Student: How does a binder grip a helical surface where greasy side chains sit beside a cluster of acids? That is the problem posed by this RelE/ParE family type II toxin from an unclassified Actinomycetota.

The target sequence is: MEFTATPEFLEVYTILDDPTAECVDRAIRRVLVQPDSAWARQNRVVGELGSSWLIALRCHGHDLALYWRQVEAESVELLLLLRQ

The starting nanobody, numbered sequentially rather than by an antibody scheme, is: QVQLQESGGGLEQAGDSLRLSCAASGLTIGNYRVGWFRQAPGKEREFVAYITKSGDMAYYTNSVKGRFTISRDNAKNTVYLQMNSLKPEDTAVYYCARRDPDKPGVSVDEAFYWGQGTQVTVSS

Predicted starting complex, target first:
Amino acid sequence: MEFTATPEFLEVYTILDDPTAECVDRAIRRVLVQPDSAWARQNRVVGELGSSWLIALRCHGHDLALYWRQVEAESVELLLLLRQ
Amino acid sequence: QVQLQESGGGLEQAGDSLRLSCAASGLTIGNYRVGWFRQAPGKEREFVAYITKSGDMAYYTNSVKGRFTISRDNAKNTVYLQMNSLKPEDTAVYYCARRDPDKPGVSVDEAFYWGQGTQVTVSS
């Protein structure tokens, strides 16, 4: 499974400390291995261009939301990472 | 002195390949997440690629995905950027940067330690 990331995702991801970034990496790997899983698709966000998915993460005491979508059968896009 | 030294930049033609190197001294590069950024004249510095400590995951901006590959050789204390299918739009100064592992960053400039840069120029 290939993936890309938006500038908005990368702005947050690249400034995370190492333990938090590693936690996010594990979540992304899970999405890439099984993008159709109930866990990867736990929360649907519907817009005019179709579905995207929100994953709630707890990383070393930090609450994060990972937003992603299926672009093609073999490609996903990481849309946004929000700190809460 | 602790430093990152980029090398491998040069003048290329569109469609060519080029490999950049980022050699670390005074630190063990394997302890750090590392990225490549680039800056064209008159533009803001932009993200290119980023690699985890072990090298098991890499992240790319959309414009280089499929053409560029970031990699690391921790035994040689070096990170690489393999640049294939070069385009004139890839013309920029390329910077290697390491993440400060414990510093919460307000911005990329504050969260990273930067190399000096190497110029890549791609002609039509």

Tutor: It has to cover the nonpolar patches while giving buried polar groups a partner. All the structures and binding effects we discuss are computed, not measured. Each mutant is compared with the reference, the best design so far.

Student: In the binder's CDR3, R99 hydrogen-bonds to the backbone of target I15 and L16. Is R99I worth it?

Tutor: Probably not; binding is predicted to fall. Isoleucine rests against I15 but cannot make those bonds.

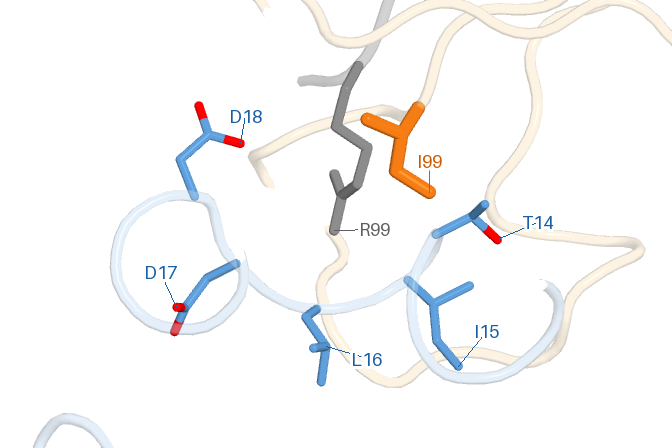
R99I near target T14 to D18, with the old side chain gray, the new one orange and target residues blue. Here and below, any dashes link polar atoms that lie close in one sampled model; the text follows the consensus of the predictions, so the two can differ.

Student: Binder R33, in CDR1, bonds to target Y13, pairs with D18 and D25, and lies against A21. Binder G105, in CDR3, grazes I15. Does R33N with G105M cost us anything?

Tutor: Yes, a great deal of predicted binding. M105 reaches target I15, L16 and R83, but N33 only brushes D18. I suspect the lost salt bridges, though the changes come together.

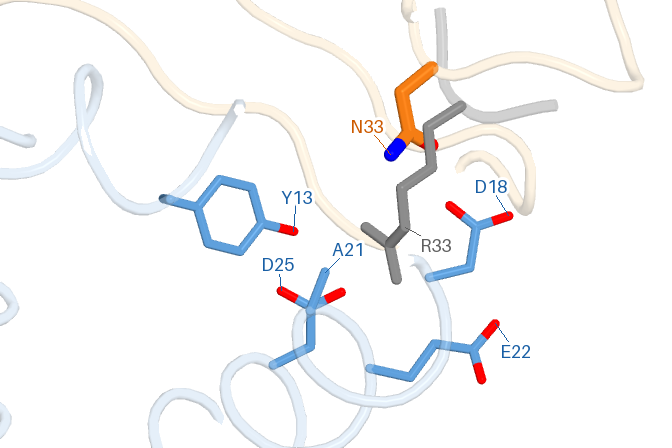
R33N with target Y13, D18, A21, E22 and D25.

Student: What is G105Y alone, at that glancing contact, likely to do to binding?

Tutor: Likely nothing. The modelled tyrosine still only skims I15, so its ring adds little here.

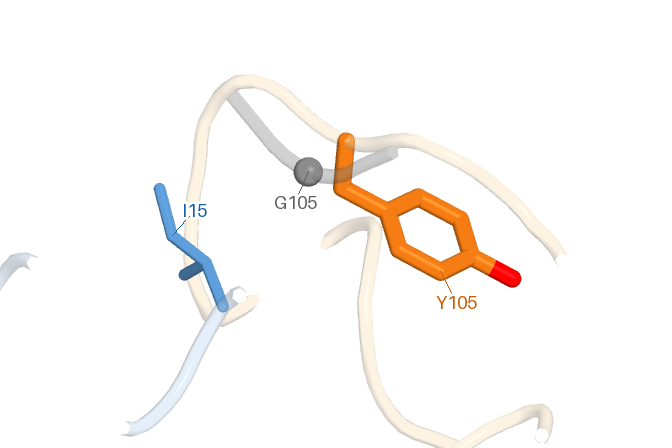
G105Y with target I15.

Student: I'm curious whether R33L, replacing the arginine among those acids, holds the target more firmly.

Tutor: No, far less firmly in the prediction. Leucine finds no lasting contact, presumably lacking both reach and charge.

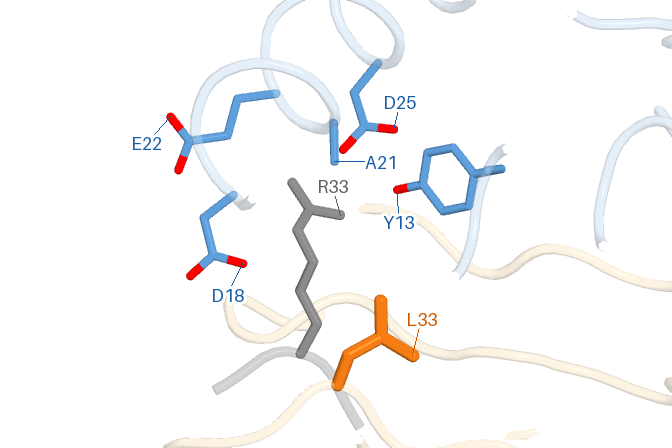
R33L with target Y13, D18, A21, E22 and D25.

Student: I'm worried R99T, at that backbone-binding position, might wreck binding. Should I be?

Tutor: Yes, binding is predicted to worsen. Threonine is polar but seems too short, merely grazing target T14.

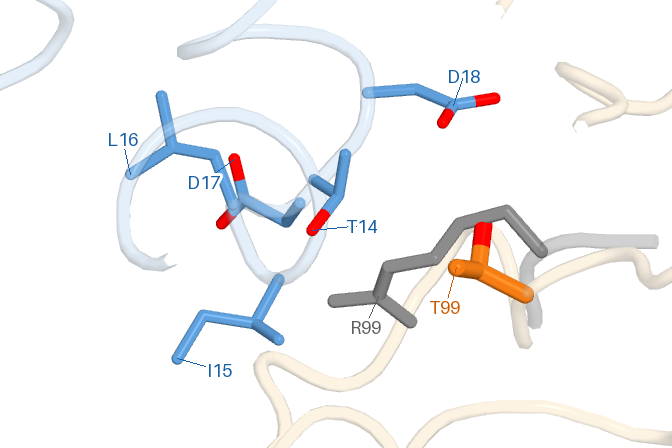
R99T beside target T14 to D18.

Student: In CDR2, binder M57 covers target D25, I28 and R29. Binder Y59 nestles among F3, F9, Y13, I28 and L78, and bonds to D25. Is M57K with Y59W worthwhile?

Tutor: Probably not; a large drop is predicted. K57 hardly reaches D25, while W59 meets F3, L10 and Y13 but loses F9, I28, L78 and the hydrogen bond. Either change could spoil the fit.

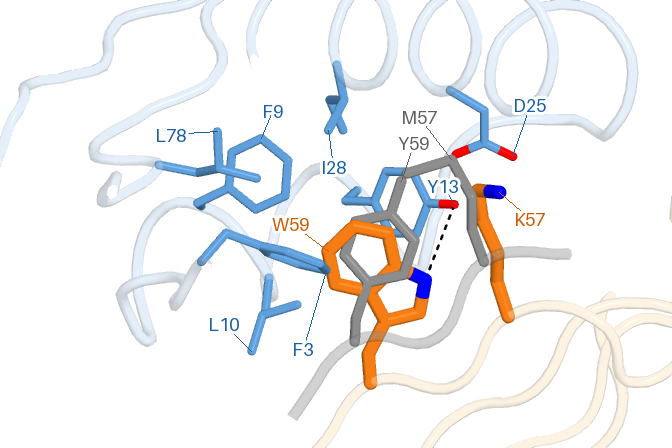
Y59W and M57K with target F3, F9, Y13, D25 and I28 among the residues drawn.

Student: Does R33Y with R99Q, replacing the arginines at the acids and the backbone, cost us binding?

Tutor: Yes, the model loses binding. Y33 touches A21 and bonds to D25, and Q99 bonds to the backbone of T14 and L16. Neutral hydrogen bonds may be a poor substitute for charge here.

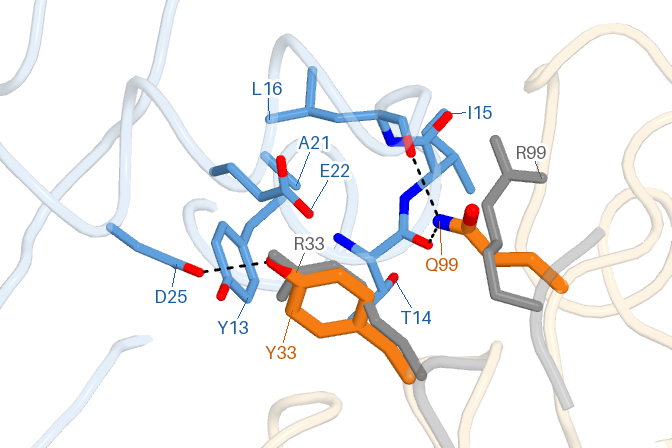
R33Y and R99Q with target Y13 to L16, A21, E22 and D25.

Student: In CDR2, binder D56 pairs with target R29, and A58 skims F3. What are D56P and A58T likely to do together?

Tutor: Likely diminish binding. The salt bridge goes, and T58 still only skims F3. Proline might also strain the loop.

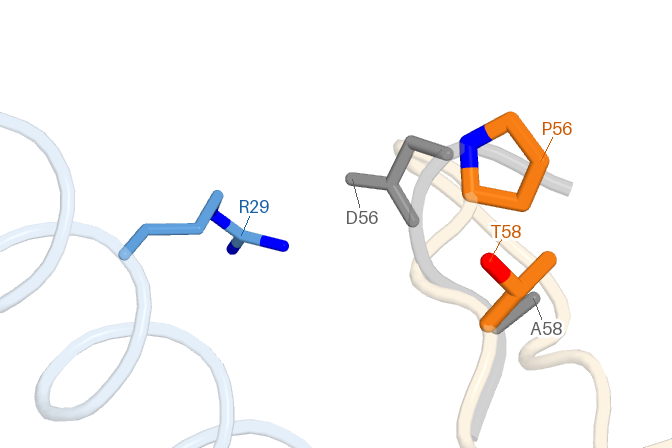
D56P and A58T with target R29.

Student: Binder F112, in CDR3, leans on target T14. Does F112H leave the target more firmly bound?

Tutor: Yes, more firmly by prediction, so it becomes the reference. Histidine keeps that contact. Elsewhere, binder Y60 gains a backbone bond with target A5, and R33 trades D25 and its earlier Y13 bond for the backbone of Y13 and L16. Similar shifts appear in weaker mutants, so the contacts don't explain the gain.

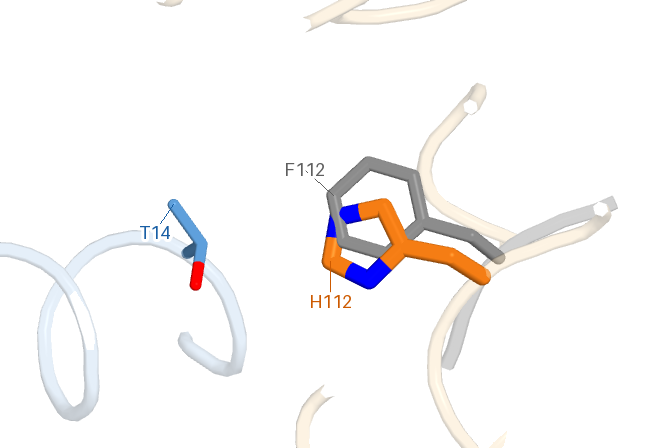
F112H with target T14.

Student: Binder R99 now bonds to the backbone of target T14 through L16, and G105 still grazes I15. Should I worry about R99K with G105Y?

Tutor: No, the pair should enhance binding, and the reference takes both. K99 lies against T14 and I15. Y105 makes a backbone bond with I15, contacts L16 and R83, and hydrogen-bonds to D17 and H62. G105Y was neutral earlier, so perhaps K99 or H112 lets the loop settle differently; no single change can take the credit.

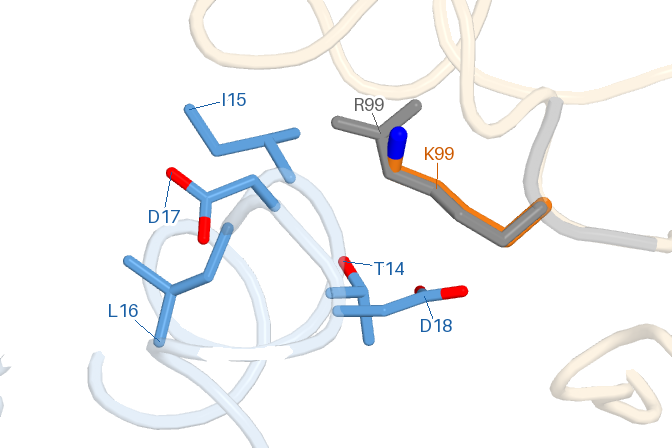
R99K beside target T14 to D18.

Student: Binder Y50, in CDR2, covers target Y13 and T14, and S107, in CDR3, brushes I15. Is Y50R with S107W worth it?

Tutor: Probably not; predicted binding falls sharply. W107 reaches target R83, but R50 keeps only Y13, and the binder's framework F47 loses P7 and E11.

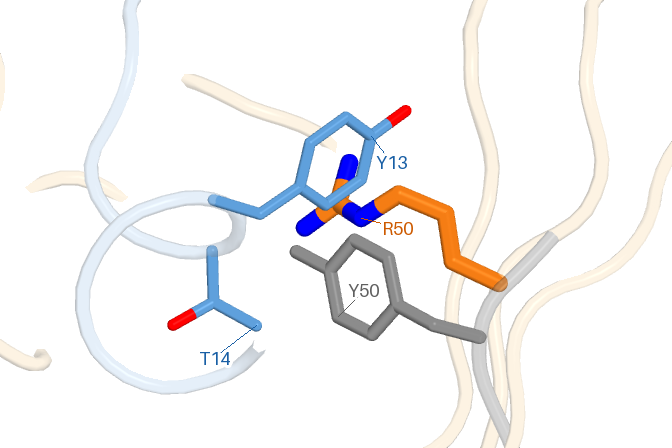
Y50R with target Y13 and T14.

Student: Does Y50R alone, over those same residues, cost anything?

Tutor: Yes, the predicted loss is again large, so this change suffices. Arginine touches Y13 and bonds to T14, yet F47 loses the same contacts. The flat ring probably seats this helix better than a flexible, charged chain.

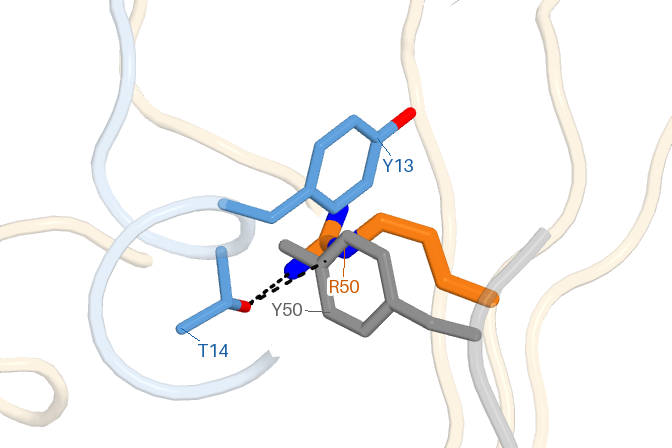
Y50R as a single change, with target Y13 and T14.

Student: Binder R33 holds target D18, A21 and the nearby backbone, while K53, in CDR2, pairs with D18 and E22. What is R33K with K53R likely to do?

Tutor: Likely diminish binding greatly. K33 makes only fleeting contacts and R53 keeps just E22, so D18 loses its salt bridges. Charge is unchanged, which suggests geometry matters, such as arginine's ability to donate hydrogen bonds in several directions.

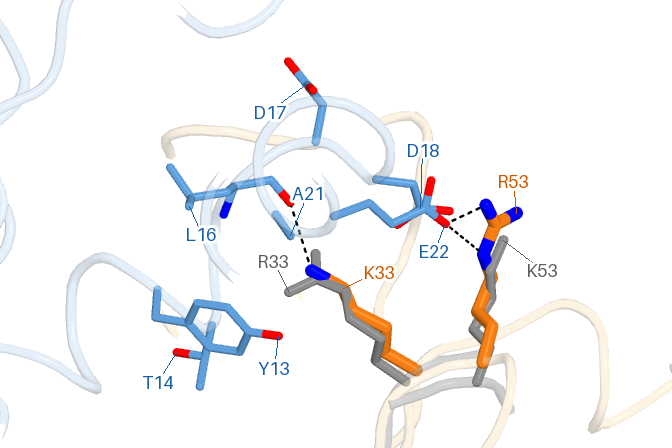
R33K and K53R with target Y13, L16, D18, A21 and E22 among the residues drawn.

Student: Binder Y59 fills its hydrophobic patch, and V108, in CDR3, touches target E11. Do Y59M and V108W give a firmer hold?

Tutor: No, a much weaker one is predicted. M59 keeps F3, F9 and Y13 but loses I28, L78 and the D25 bond, while W108 adds no new partner. Losing tyrosine is the plausible cause, though it isn't isolated.

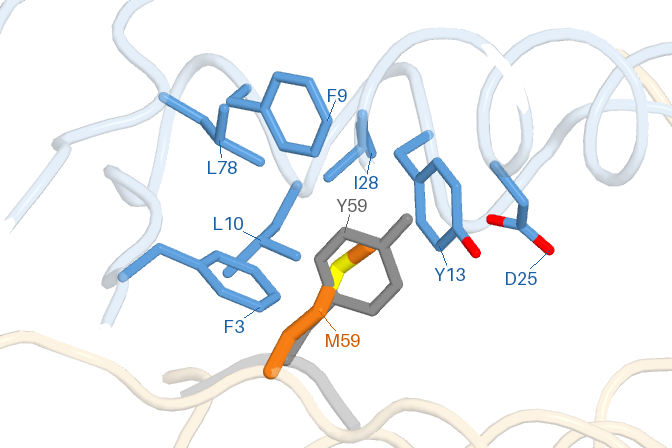
Y59M with target F3, F9, L10, Y13, D25, I28 and L78.

Student: Binder T52, in CDR2, sits just within reach of target Y13 and D25. Might T52R wreck binding?

Tutor: It is predicted to worsen it. Arginine gains a salt bridge with D25 but comes close to target R29, and that repulsion may outweigh the gain.

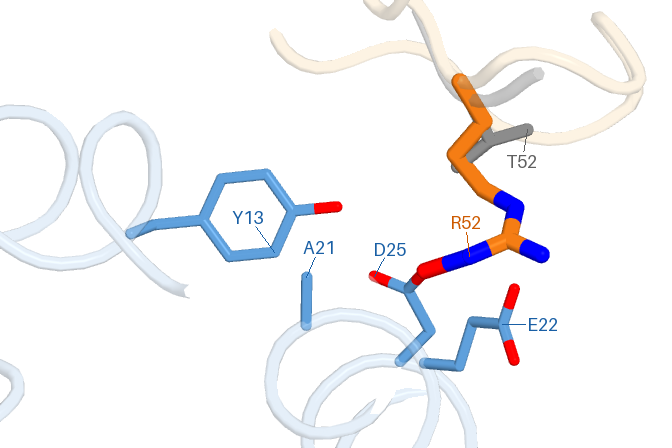
T52R with target Y13, A21, E22 and D25.

Student: Is R33L worth it on this reference, where the arginine holds D18 and the backbone of Y13 and L16?

Tutor: Probably not; binding is predicted to fall, though less steeply than before. Leucine makes only faint contacts. Binder K99 takes over D18 and the L16 backbone, which may cushion the loss.

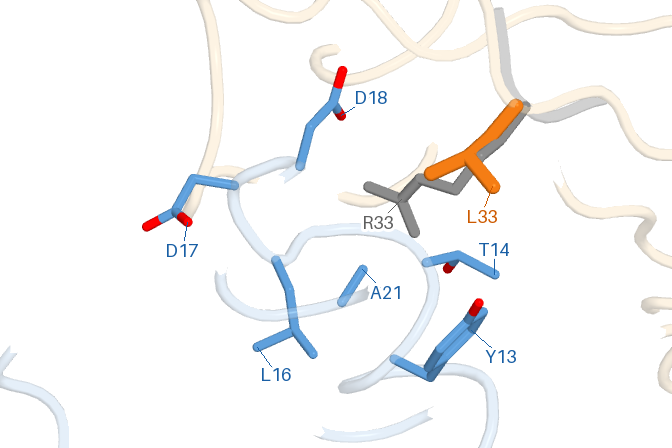
R33L with target Y13, T14, L16, D17, D18 and A21.

Student: Which design is best overall?

Tutor: The one carrying F112H, R99K and G105Y. It is predicted to bind far better than the start, with a confidently modelled interface.

Its sequence is: QVQLQESGGGLEQAGDSLRLSCAASGLTIGNYRVGWFRQAPGKEREFVAYITKSGDMAYYTNSVKGRFTISRDNAKNTVYLQMNSLKPEDTAVYYCARKDPDKPYVSVDEAHYWGQGTQVTVSS

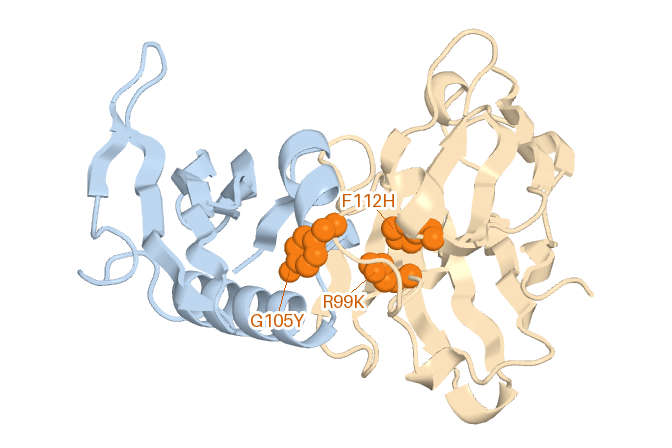
The final complex, with the target pale blue, the binder pale orange and the changed side chains as orange spheres.

Student: So what does this target want from a binder?

Tutor: The predictions favor arginine at binder position 33, serving target D18 and the neighboring backbone, and tyrosine at 50, over Y13 and T14. Tyrosine also appears to suit 59, filling the patch around F3 and I28 while bonding to D25. Around that core they retain F47 and M57 for packing, K53 facing the acids and D56 facing R29.

In CDR3 they favor histidine at 112, and a long, positive side chain at 99, with lysine there accompanied by tyrosine at 105. They disfavor short or greasy replacements at 33 and 99, arginine at 50, and positive charge at 52, close to target R29.